Student: What surface of the target does this nanobody cover?

Tutor: It covers a patch of a polyketide cyclase from Agromyces, where two proline-bearing loops lie beside the ends of two helices. All structures and changes in binding discussed here come from computation, not from laboratory measurement.

Student: I have the sequences, each numbered straight along its chain with no antibody scheme.

The target is: MRSTGSRLVAAPAAAVRSVLLSPTTLPEWNPAFVALGGAGAAVVGDEHPLTVLGGLRGVFTYTAVQPARVEMEWQVPGLAEWCAWQLEDTPEGTLVVHEVERRGALAVVLGGGTAALPGLRLQRLADVINRRGAGGGPEIEIHT

The starting binder is: EVQLVESGGGLVQAGGSLRLSCVASGIIDSSYWMAWYRQPPGNERDWVATIRRDRRYYADSVKGRFTVSRDNAKNTLYLQMNSLEPEDTATYYCWDNRRKIWGQGTLVTVSS

Backbone model:
């Protein structure tokens, strides 16, 4: 099952990327994670101990770290997720596209909730980024 | 065509301070992002700090030690670097996100 969302985050792409590449602080904003241990640096292939909601334990890894793209995989018993974060600089901020794909028996049981995950995670990311900016400004919204 | 020229780099001992300047040949509009990057010897360019209006963002490795600021009347972006460490040694570049242009760079060397 795959779902996608996007959001303009009123911050530079480098700042958004630095939040995504801080593995031990991902649980502060990403609701998928209760705890994520190991090294504080995002190194492709390095395994991080993971606890998710419900107390399930598993492993998280970065699978790609590129200037405009970060990919992550994690797994717990019965559930595996791949996700991607694509970043595009604009004059008003960063357009962030988040893709989530889940597999496993537990993913089938939880399937109805997966469609909302990108939007929720993007909102949480925007909130943590806004708190880090000095002086704070209004979030930029794009309407078509 | 707008150009960016960095200056203020040099040799400094660990614990010291430097102030880098980036002068633009055209008008800088504060409503657009400008940034500092650095390229350590033999490595890729790393983000350091970004400014837009009153918002400032810093890489974790420099937070609390470096301050980015701007003087719009002089079309100049600044980077105040305090408590310098040998790992801060790099060529520092100014970046204009609106125009997608780099400056030529200024070398900072921090000796132990």
């Amino acid at each position: 099952m795959r779902s996608t969302g996007s959001r303009l985050v009123a911050a530079p792409a480098a700042a958004v990327r630095s939040v995504l590449l801080s593995p031990t602080t991902l649980p502060e904003w990403n609701p998928a994670f209760v705890a994520l241990g190991g090294a504080g640096a995002a190194v492709v292939g390095d395994e991080h101990p993971l606890t998710v909601l419900g107390g399930l334990r598993g492993v998280f890894t970065y699978t790609a770290v590129q200037p405009a793209r970060v990919e992550m995989e994690w797994q717990v018993p019965g559930l595996a997720e791949w996700c991607a974060w694509q970043l595009e600089d604009t004059p008003e901020g960063t357009l962030v596209v988040h893709e989530v794909e889940r597999r496993g028996a537990l993913a089938v049981v939880l399937g109805g909730g997966t469609a909302a995950l990108p939007g929720l995670r993007l909102q949480r990311l925007a909130d943590v980024i806004n708190r880090r900016g000095a002086g704070g400004g209004p979030e930029i919204e794009i309407h078509t | 065509e707008v150009q960016l020229v960095e200056s203020g780099g040099g040799l400094v001992q660990a614990g010291g301070s430097l102030r880098l300047s980036c002068v633009a040949s055209g008008i800088i509009d504060s409503s657009y992002w400008m940034a500092w990057y650095r390229q350590p010897p033999g490595n890729e360019r790393d983000w350091v700090a970004t400014i837009r209006r009153d918002r400032r963002y810093y890489a974790d490795s420099v937070k609390g030690r470096f301050t980015v600021s701007r003087d719009n009347a002089k079309n100049t972006l600044y980077l105040q670097m305090n408590s310098l460490e040998p790992e801060d040694t790099a060529t520092y570049y100014c970046w204009d996100n609106r125009r997608k242009i780099w400056g030529q760079g200024t070398l900072v060397t921090v000796s132990s």

How do they meet?

Tutor: In the binder's CDR1, Tyr32 touches target Pro91, while Trp33 lies against target Ala10, Ala11 and Pro12 and hydrogen-bonds to the Pro91 backbone. Framework Trp47 covers target Ala14 and Ala15. From CDR2, Thr50 and Tyr57 meet target Pro12, and Arg55 reaches target Asn130 and Gly133. This design is our first reference, meaning the best so far, on which each step builds.

Student: Step one is Y57D. Binder Tyr57 touches target Ala11, Pro12, Ala15 and Gly133 and hydrogen-bonds to the Ala10 backbone. What happens?

Tutor: Predicted affinity decreases sharply, and the variant cannot be placed reliably on the target. Aspartate probably covers too little of this nonpolar patch and brings a charge that is costly to bury.

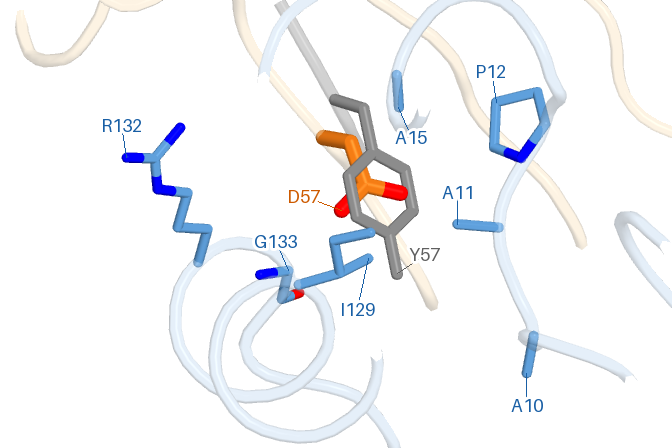
Y57D near target Ala10, Ala11, Pro12 and Ala15, with the old side chain gray, the new one orange and target residues blue. Throughout, dashed lines are the polar contacts of just the one model drawn; the text follows the consensus of the predictions, so the two can differ.

Student: Step two combines T50A, R56Y and Y57W. Binder Thr50 touches target Pro12, Arg56 grazes target Arg132 and Gly133, and Tyr57 covers the patch just described.

Tutor: This scores above the start and becomes the reference. Ala50 still touches target Pro12. Trp57 keeps the tyrosine's packing partners without its hydrogen bond, and Tyr56 rests on target Ala134, their backbones hydrogen-bonded. Binder Arg55 also bonds to that target backbone, and binder Arg52 meets target Glu92. The larger ring at 57 may cover the patch better, but no single mutation can take the credit.

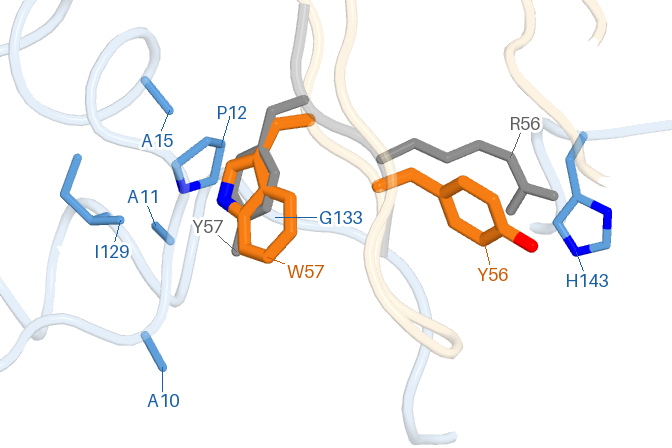
Y57W and R56Y, with target residues including Ala11, Pro12, Ala15 and Gly133.

Student: Step three is N97I, in CDR3, where the asparagine only brushes target Asp89.

Tutor: It is strongly disfavored by the calculation, and no dependable binding arrangement emerges. So faint a contact does not explain the loss; perhaps the asparagine supports the shape of its own loop.

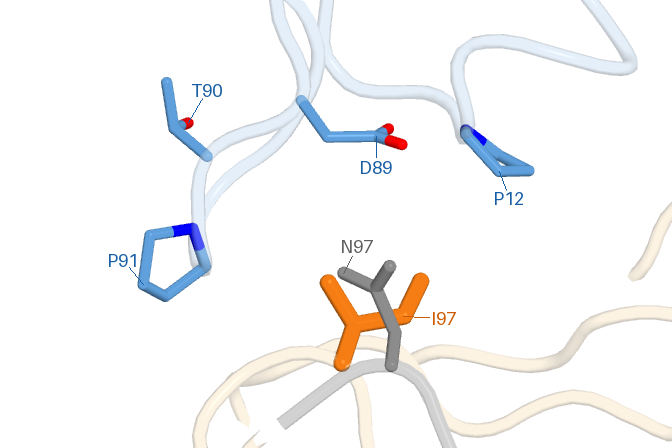
N97I beside target Asp89, Thr90 and Pro91.

Student: What about step four, with Y32L, D54V and W57L? Binder Tyr32 touches target Pro91, Asp54 skims target Ala134 through Gly136, and Trp57 covers the alanine-rich patch.

Tutor: The predicted effect is strongly negative, leaving the binder's position uncertain. Leucine may be a poor substitute for broad rings lying against prolines, although the three effects cannot be separated.

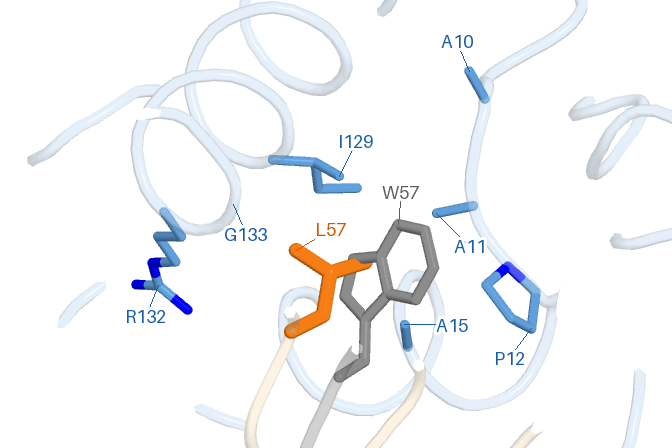
W57L among target Ala11, Pro12, Ala15 and Gly133.

Student: Step five, A50T, restores the original threonine where the binder's alanine touches target Pro12.

Tutor: Predicted affinity increases greatly, and this is the new reference, carrying R56Y and Y57W forward. Thr50 touches the same proline. Binder Trp33 gains a hydrogen bond to the target's Pro91 backbone, while binder Arg52 gives up its own bond there and turns its packing against target Glu92 into a salt bridge. Threonine plausibly fills the space beside Pro12 better and helps settle its neighbors.

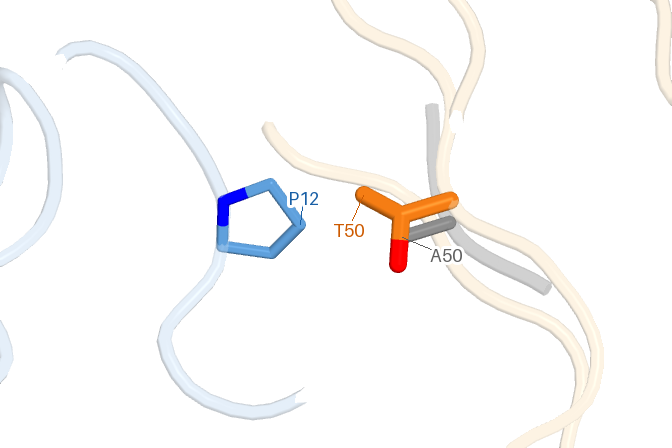
A50T next to target Pro12.

Student: Step six brings I28T, R52G and W57E. Binder Ile28, in CDR1, has no consistent target contact, Arg52 pairs with target Glu92, and Trp57 lies over target Pro12 and its surroundings.

Tutor: The variant scores far below the reference, with no trustworthy complex. Removing a salt bridge and placing a charge on a nonpolar surface could each contribute, and the role of I28T is unknown.

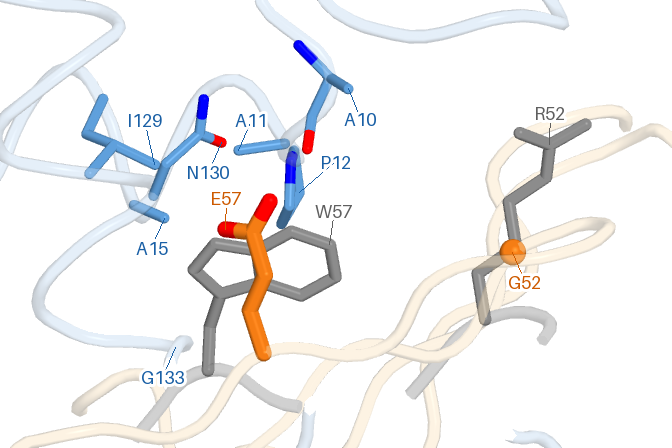
W57E and R52G, with target residues including Ala11, Pro12, Ala15 and Asn130.

Student: Step seven is Y56D, W57L and Y58G, all in CDR2. Binder Tyr56 now only grazes target Arg132 and Gly133, Trp57 covers its usual patch, and Tyr58 has no lasting contact.

Tutor: Together they are predicted to be very harmful, and the binder finds no clear placement. Both variants containing W57L fare badly, which fits a need for a large ring, but neither isolates it. Glycine at 58 might also loosen the backbone.

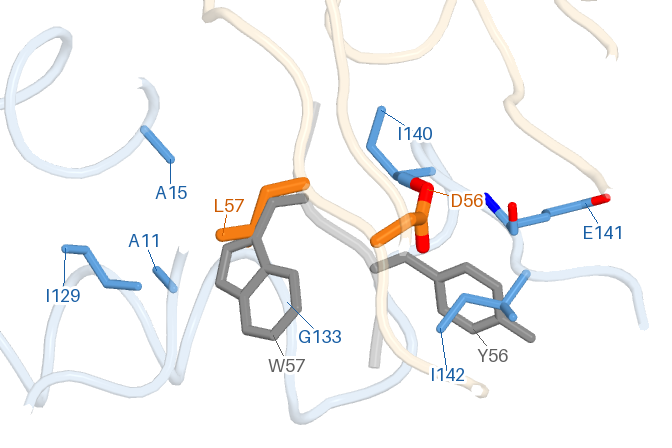
W57L and Y56D, with target residues including Ala11, Ala15, Ile129 and Gly133.

Student: In step eight, T50K replaces the binder threonine that touches target Pro12. How does lysine do?

Tutor: The calculation disfavors it heavily and gives no reliable interface. A long, charged side chain is probably hard to fit at a proline already flanked by two binder tryptophans.

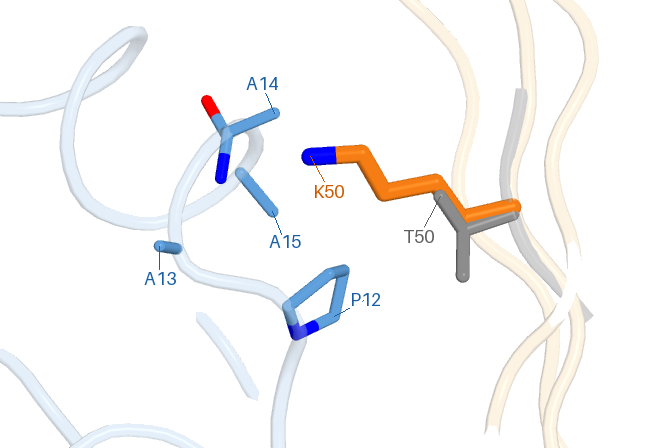
T50K laid onto the reference's pose, near target Pro12, Ala13, Ala14 and Ala15.

Student: Step nine is R52D, at the CDR2 arginine that forms a salt bridge with target Glu92.

Tutor: Predicted affinity decreases steeply, and the new contacts cannot be read with confidence. The likely cause is that a short, negative side chain both loses the bridge and may repel the glutamate.

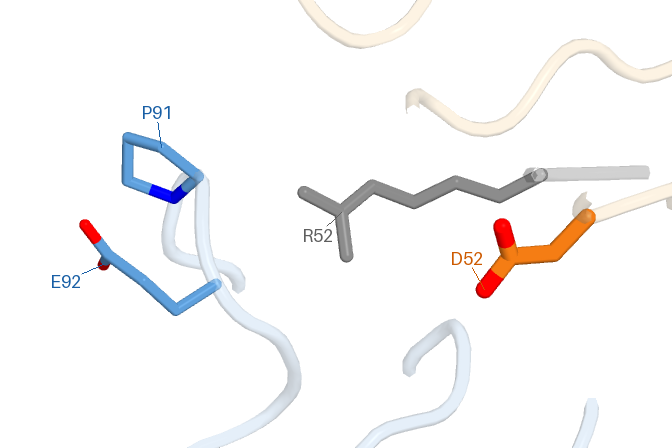
R52D beside target Pro91 and Glu92.

Student: Step ten is W33S. Binder Trp33 now touches target Ala11, Pro12, Glu92 and Gly93, with its hydrogen bond to the Pro91 backbone.

Tutor: Serine scores far below tryptophan, with no settled binding mode. The indole ring spans both target loops, and serine is presumably much too small to do so.

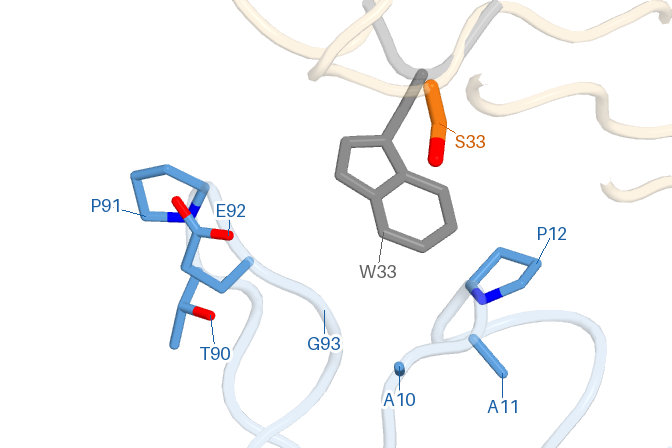
W33S overlaid on the reference's pose, with target Ala11, Pro12, Pro91 and Glu92.

Student: Step eleven tries T50E, again at the binder threonine against target Pro12.

Tutor: The predicted effect is negative, though less severe than with lysine. Glu50 still touches the proline, and binder Asp54 gains a backbone hydrogen bond with target Gly136. Glutamate seems to fit, but probably pays for holding a charge against a nonpolar ring.

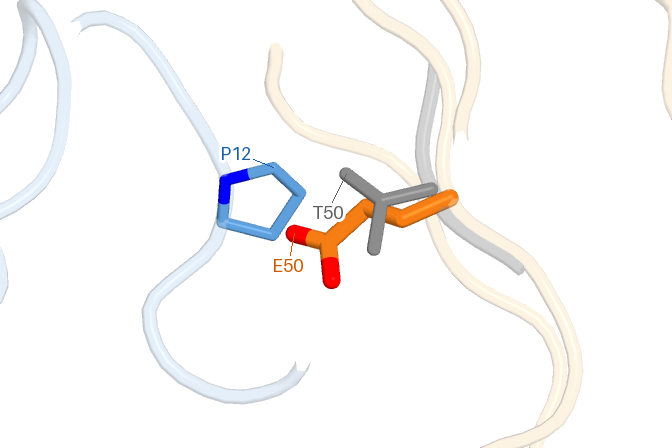
T50E next to target Pro12.

Student: Step twelve is W33V, putting valine where the binder's tryptophan contacts both target loops.

Tutor: This is predicted to be very harmful, and no convincing complex forms. Being nonpolar is apparently not enough, since valine lacks both the reach and the ring's hydrogen-bond donor.

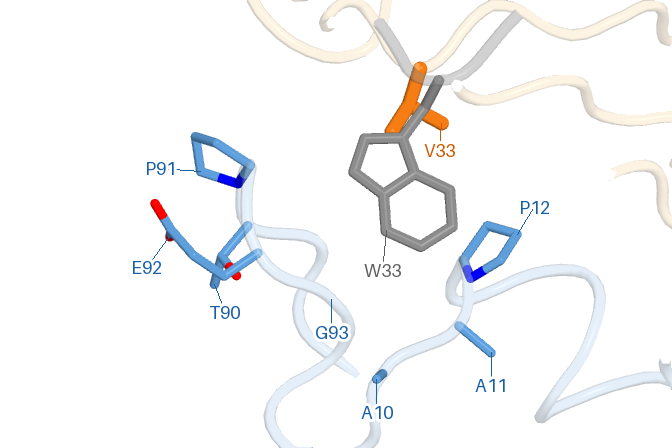
W33V with target Ala11, Pro12, Pro91 and Gly93.

Student: And step thirteen, W33M, replacing that same tryptophan between target Pro12 and Pro91?

Tutor: Methionine is strongly disfavored by the calculation. It touches target Ala11 and Pro12 but loses the contacts with the Pro91 loop, and the bridge from binder Arg52 to target Glu92 disappears too. That suggests Trp33 also helps keep the charged pair together.

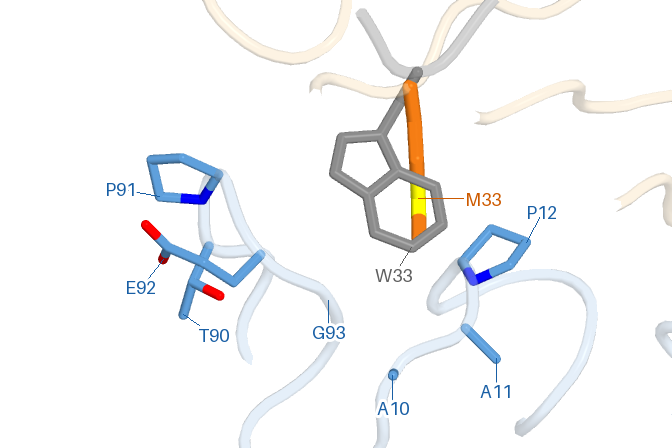
W33M with target Ala11, Pro12, Pro91 and Glu92.

Student: Step fourteen is W33L, so leucine now stands in for the ring that touches those two loops.

Tutor: There is a large decrease in predicted affinity, and the placement is unreliable. Like the other replacements here, leucine offers neither a flat aromatic face nor an indole NH, so shape and hydrogen bonding may both matter.

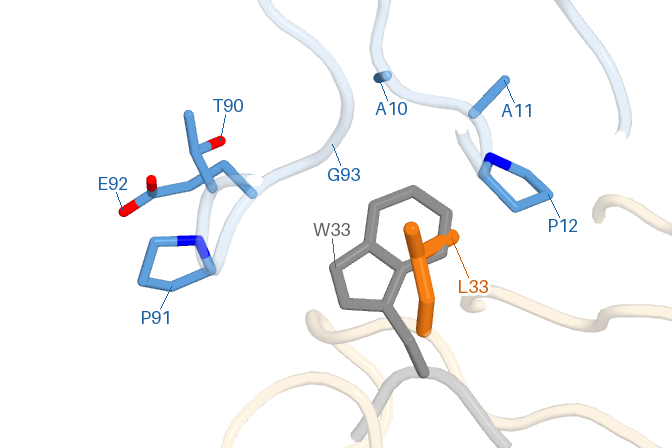
W33L with target Ala10 through Pro12 and Thr90 through Gly93.

Student: Step fifteen combines R55I, Y56L and Y58L. Binder Arg55 hydrogen-bonds to the backbone of target Asn130 and touches Gly133. Binder Tyr56 brushes target Arg132 and Gly133, and Tyr58 has no regular partner.

Tutor: The combination scores below the reference, and the binder shifts. Ile55 keeps the contact with target Gly133 but not the hydrogen bond, while the leucines engage as little as the tyrosines do. Binder Lys63 comes close to target Arg132, another positive charge. The lost bond and this repulsion are both plausible costs.

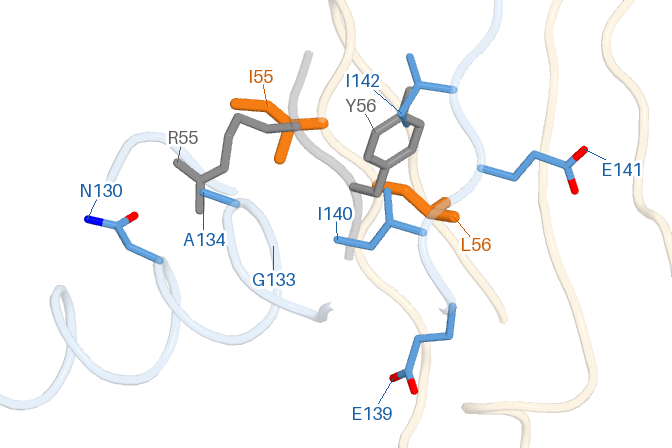
R55I and Y56L, with target residues including Asn130, Gly133 and Ala134.

Student: Step sixteen is R52E, R55Q and Y56L. In that order, the old residues pair with target Glu92, bond to target Asn130, and graze target Arg132 and Gly133.

Tutor: The predicted effect is strongly negative, with no well-defined complex. An acid at 52 probably repels target Glu92, in line with R52D, though the other mutations may add to the loss.

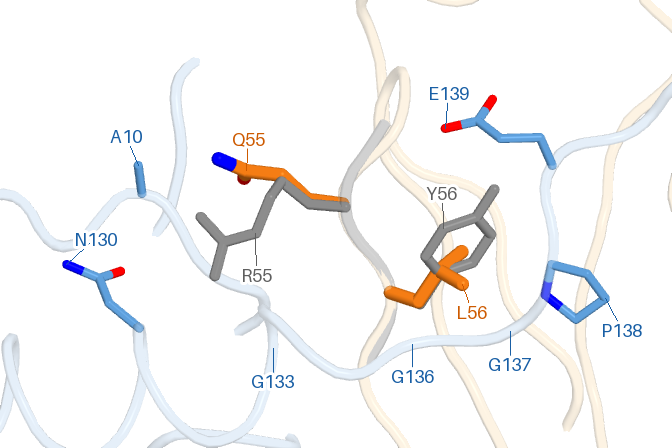
R55Q and Y56L laid onto the reference's pose, with target residues including Asn130, Gly133 and Gly136.

Student: Step seventeen has W33I, Y56S and Y58S. Binder Trp33 spans the two target loops, Tyr56 makes only glancing contact, and Tyr58 makes none that persists.

Tutor: It scores far below the reference, and its position on the target is unresolved. Given the single mutations at 33, losing the tryptophan could be enough to explain this, so we learn little about the serines.

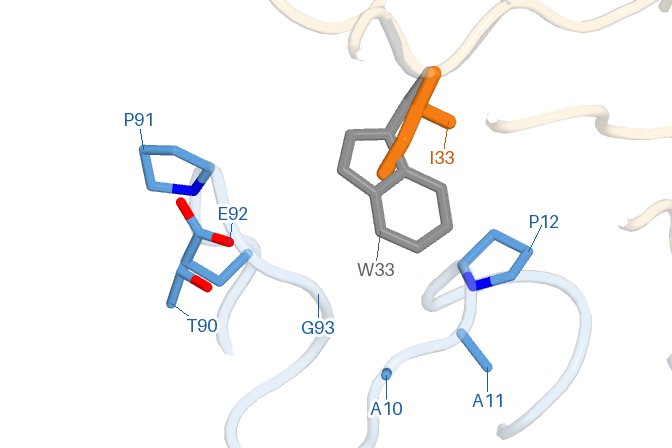
W33I overlaid on the reference's pose, with target Ala11, Pro12, Pro91 and Glu92.

Student: Which design is best overall?

Tutor: The reference from step five, which scores far above the start and has a confidently predicted interface. It differs from the start only by R56Y and Y57W. Trp57 makes the broader contact, but neither mutation is tested alone.

Its sequence is: EVQLVESGGGLVQAGGSLRLSCVASGIIDSSYWMAWYRQPPGNERDWVATIRRDRYWYADSVKGRFTVSRDNAKNTLYLQMNSLEPEDTATYYCWDNRRKIWGQGTLVTVSS

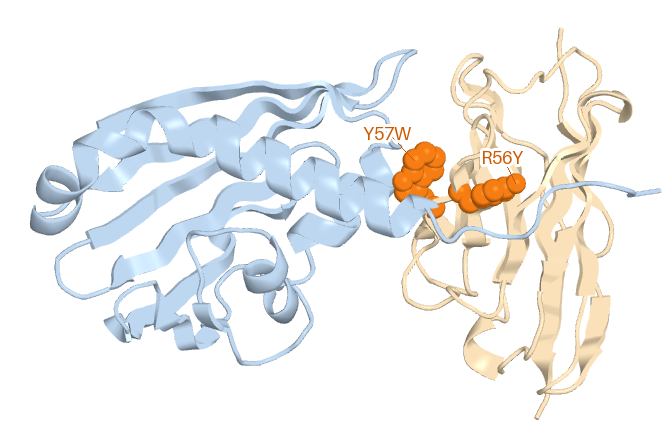
The whole final complex, with the target pale blue, the binder pale orange and the side chains from R56Y and Y57W as orange spheres.

Student: So what does this target want from a binder?

Tutor: The predictions favor broad aromatic rings around target Pro12. Binder Trp33 links that proline to the target's Pro91 loop, and binder Trp57 covers the neighboring alanines and Gly133. At binder position 50, compact, uncharged threonine is preferred to alanine, lysine or glutamate.

Around this core, they favor binder Arg52 facing target Glu92 and, less certainly, binder Arg55 bonding to the target's Asn130 backbone. The modelled interface also has binder Trp47 on target Ala14 and Ala15, with salt bridges from binder Asp60 to target Arg132 and binder Lys100 to target Asp89, though no step tests these.

The predictions argue against smaller side chains at 33, charges at 50, acids at 52 or 57, and isoleucine in place of Asn97, light as that residue's contact is.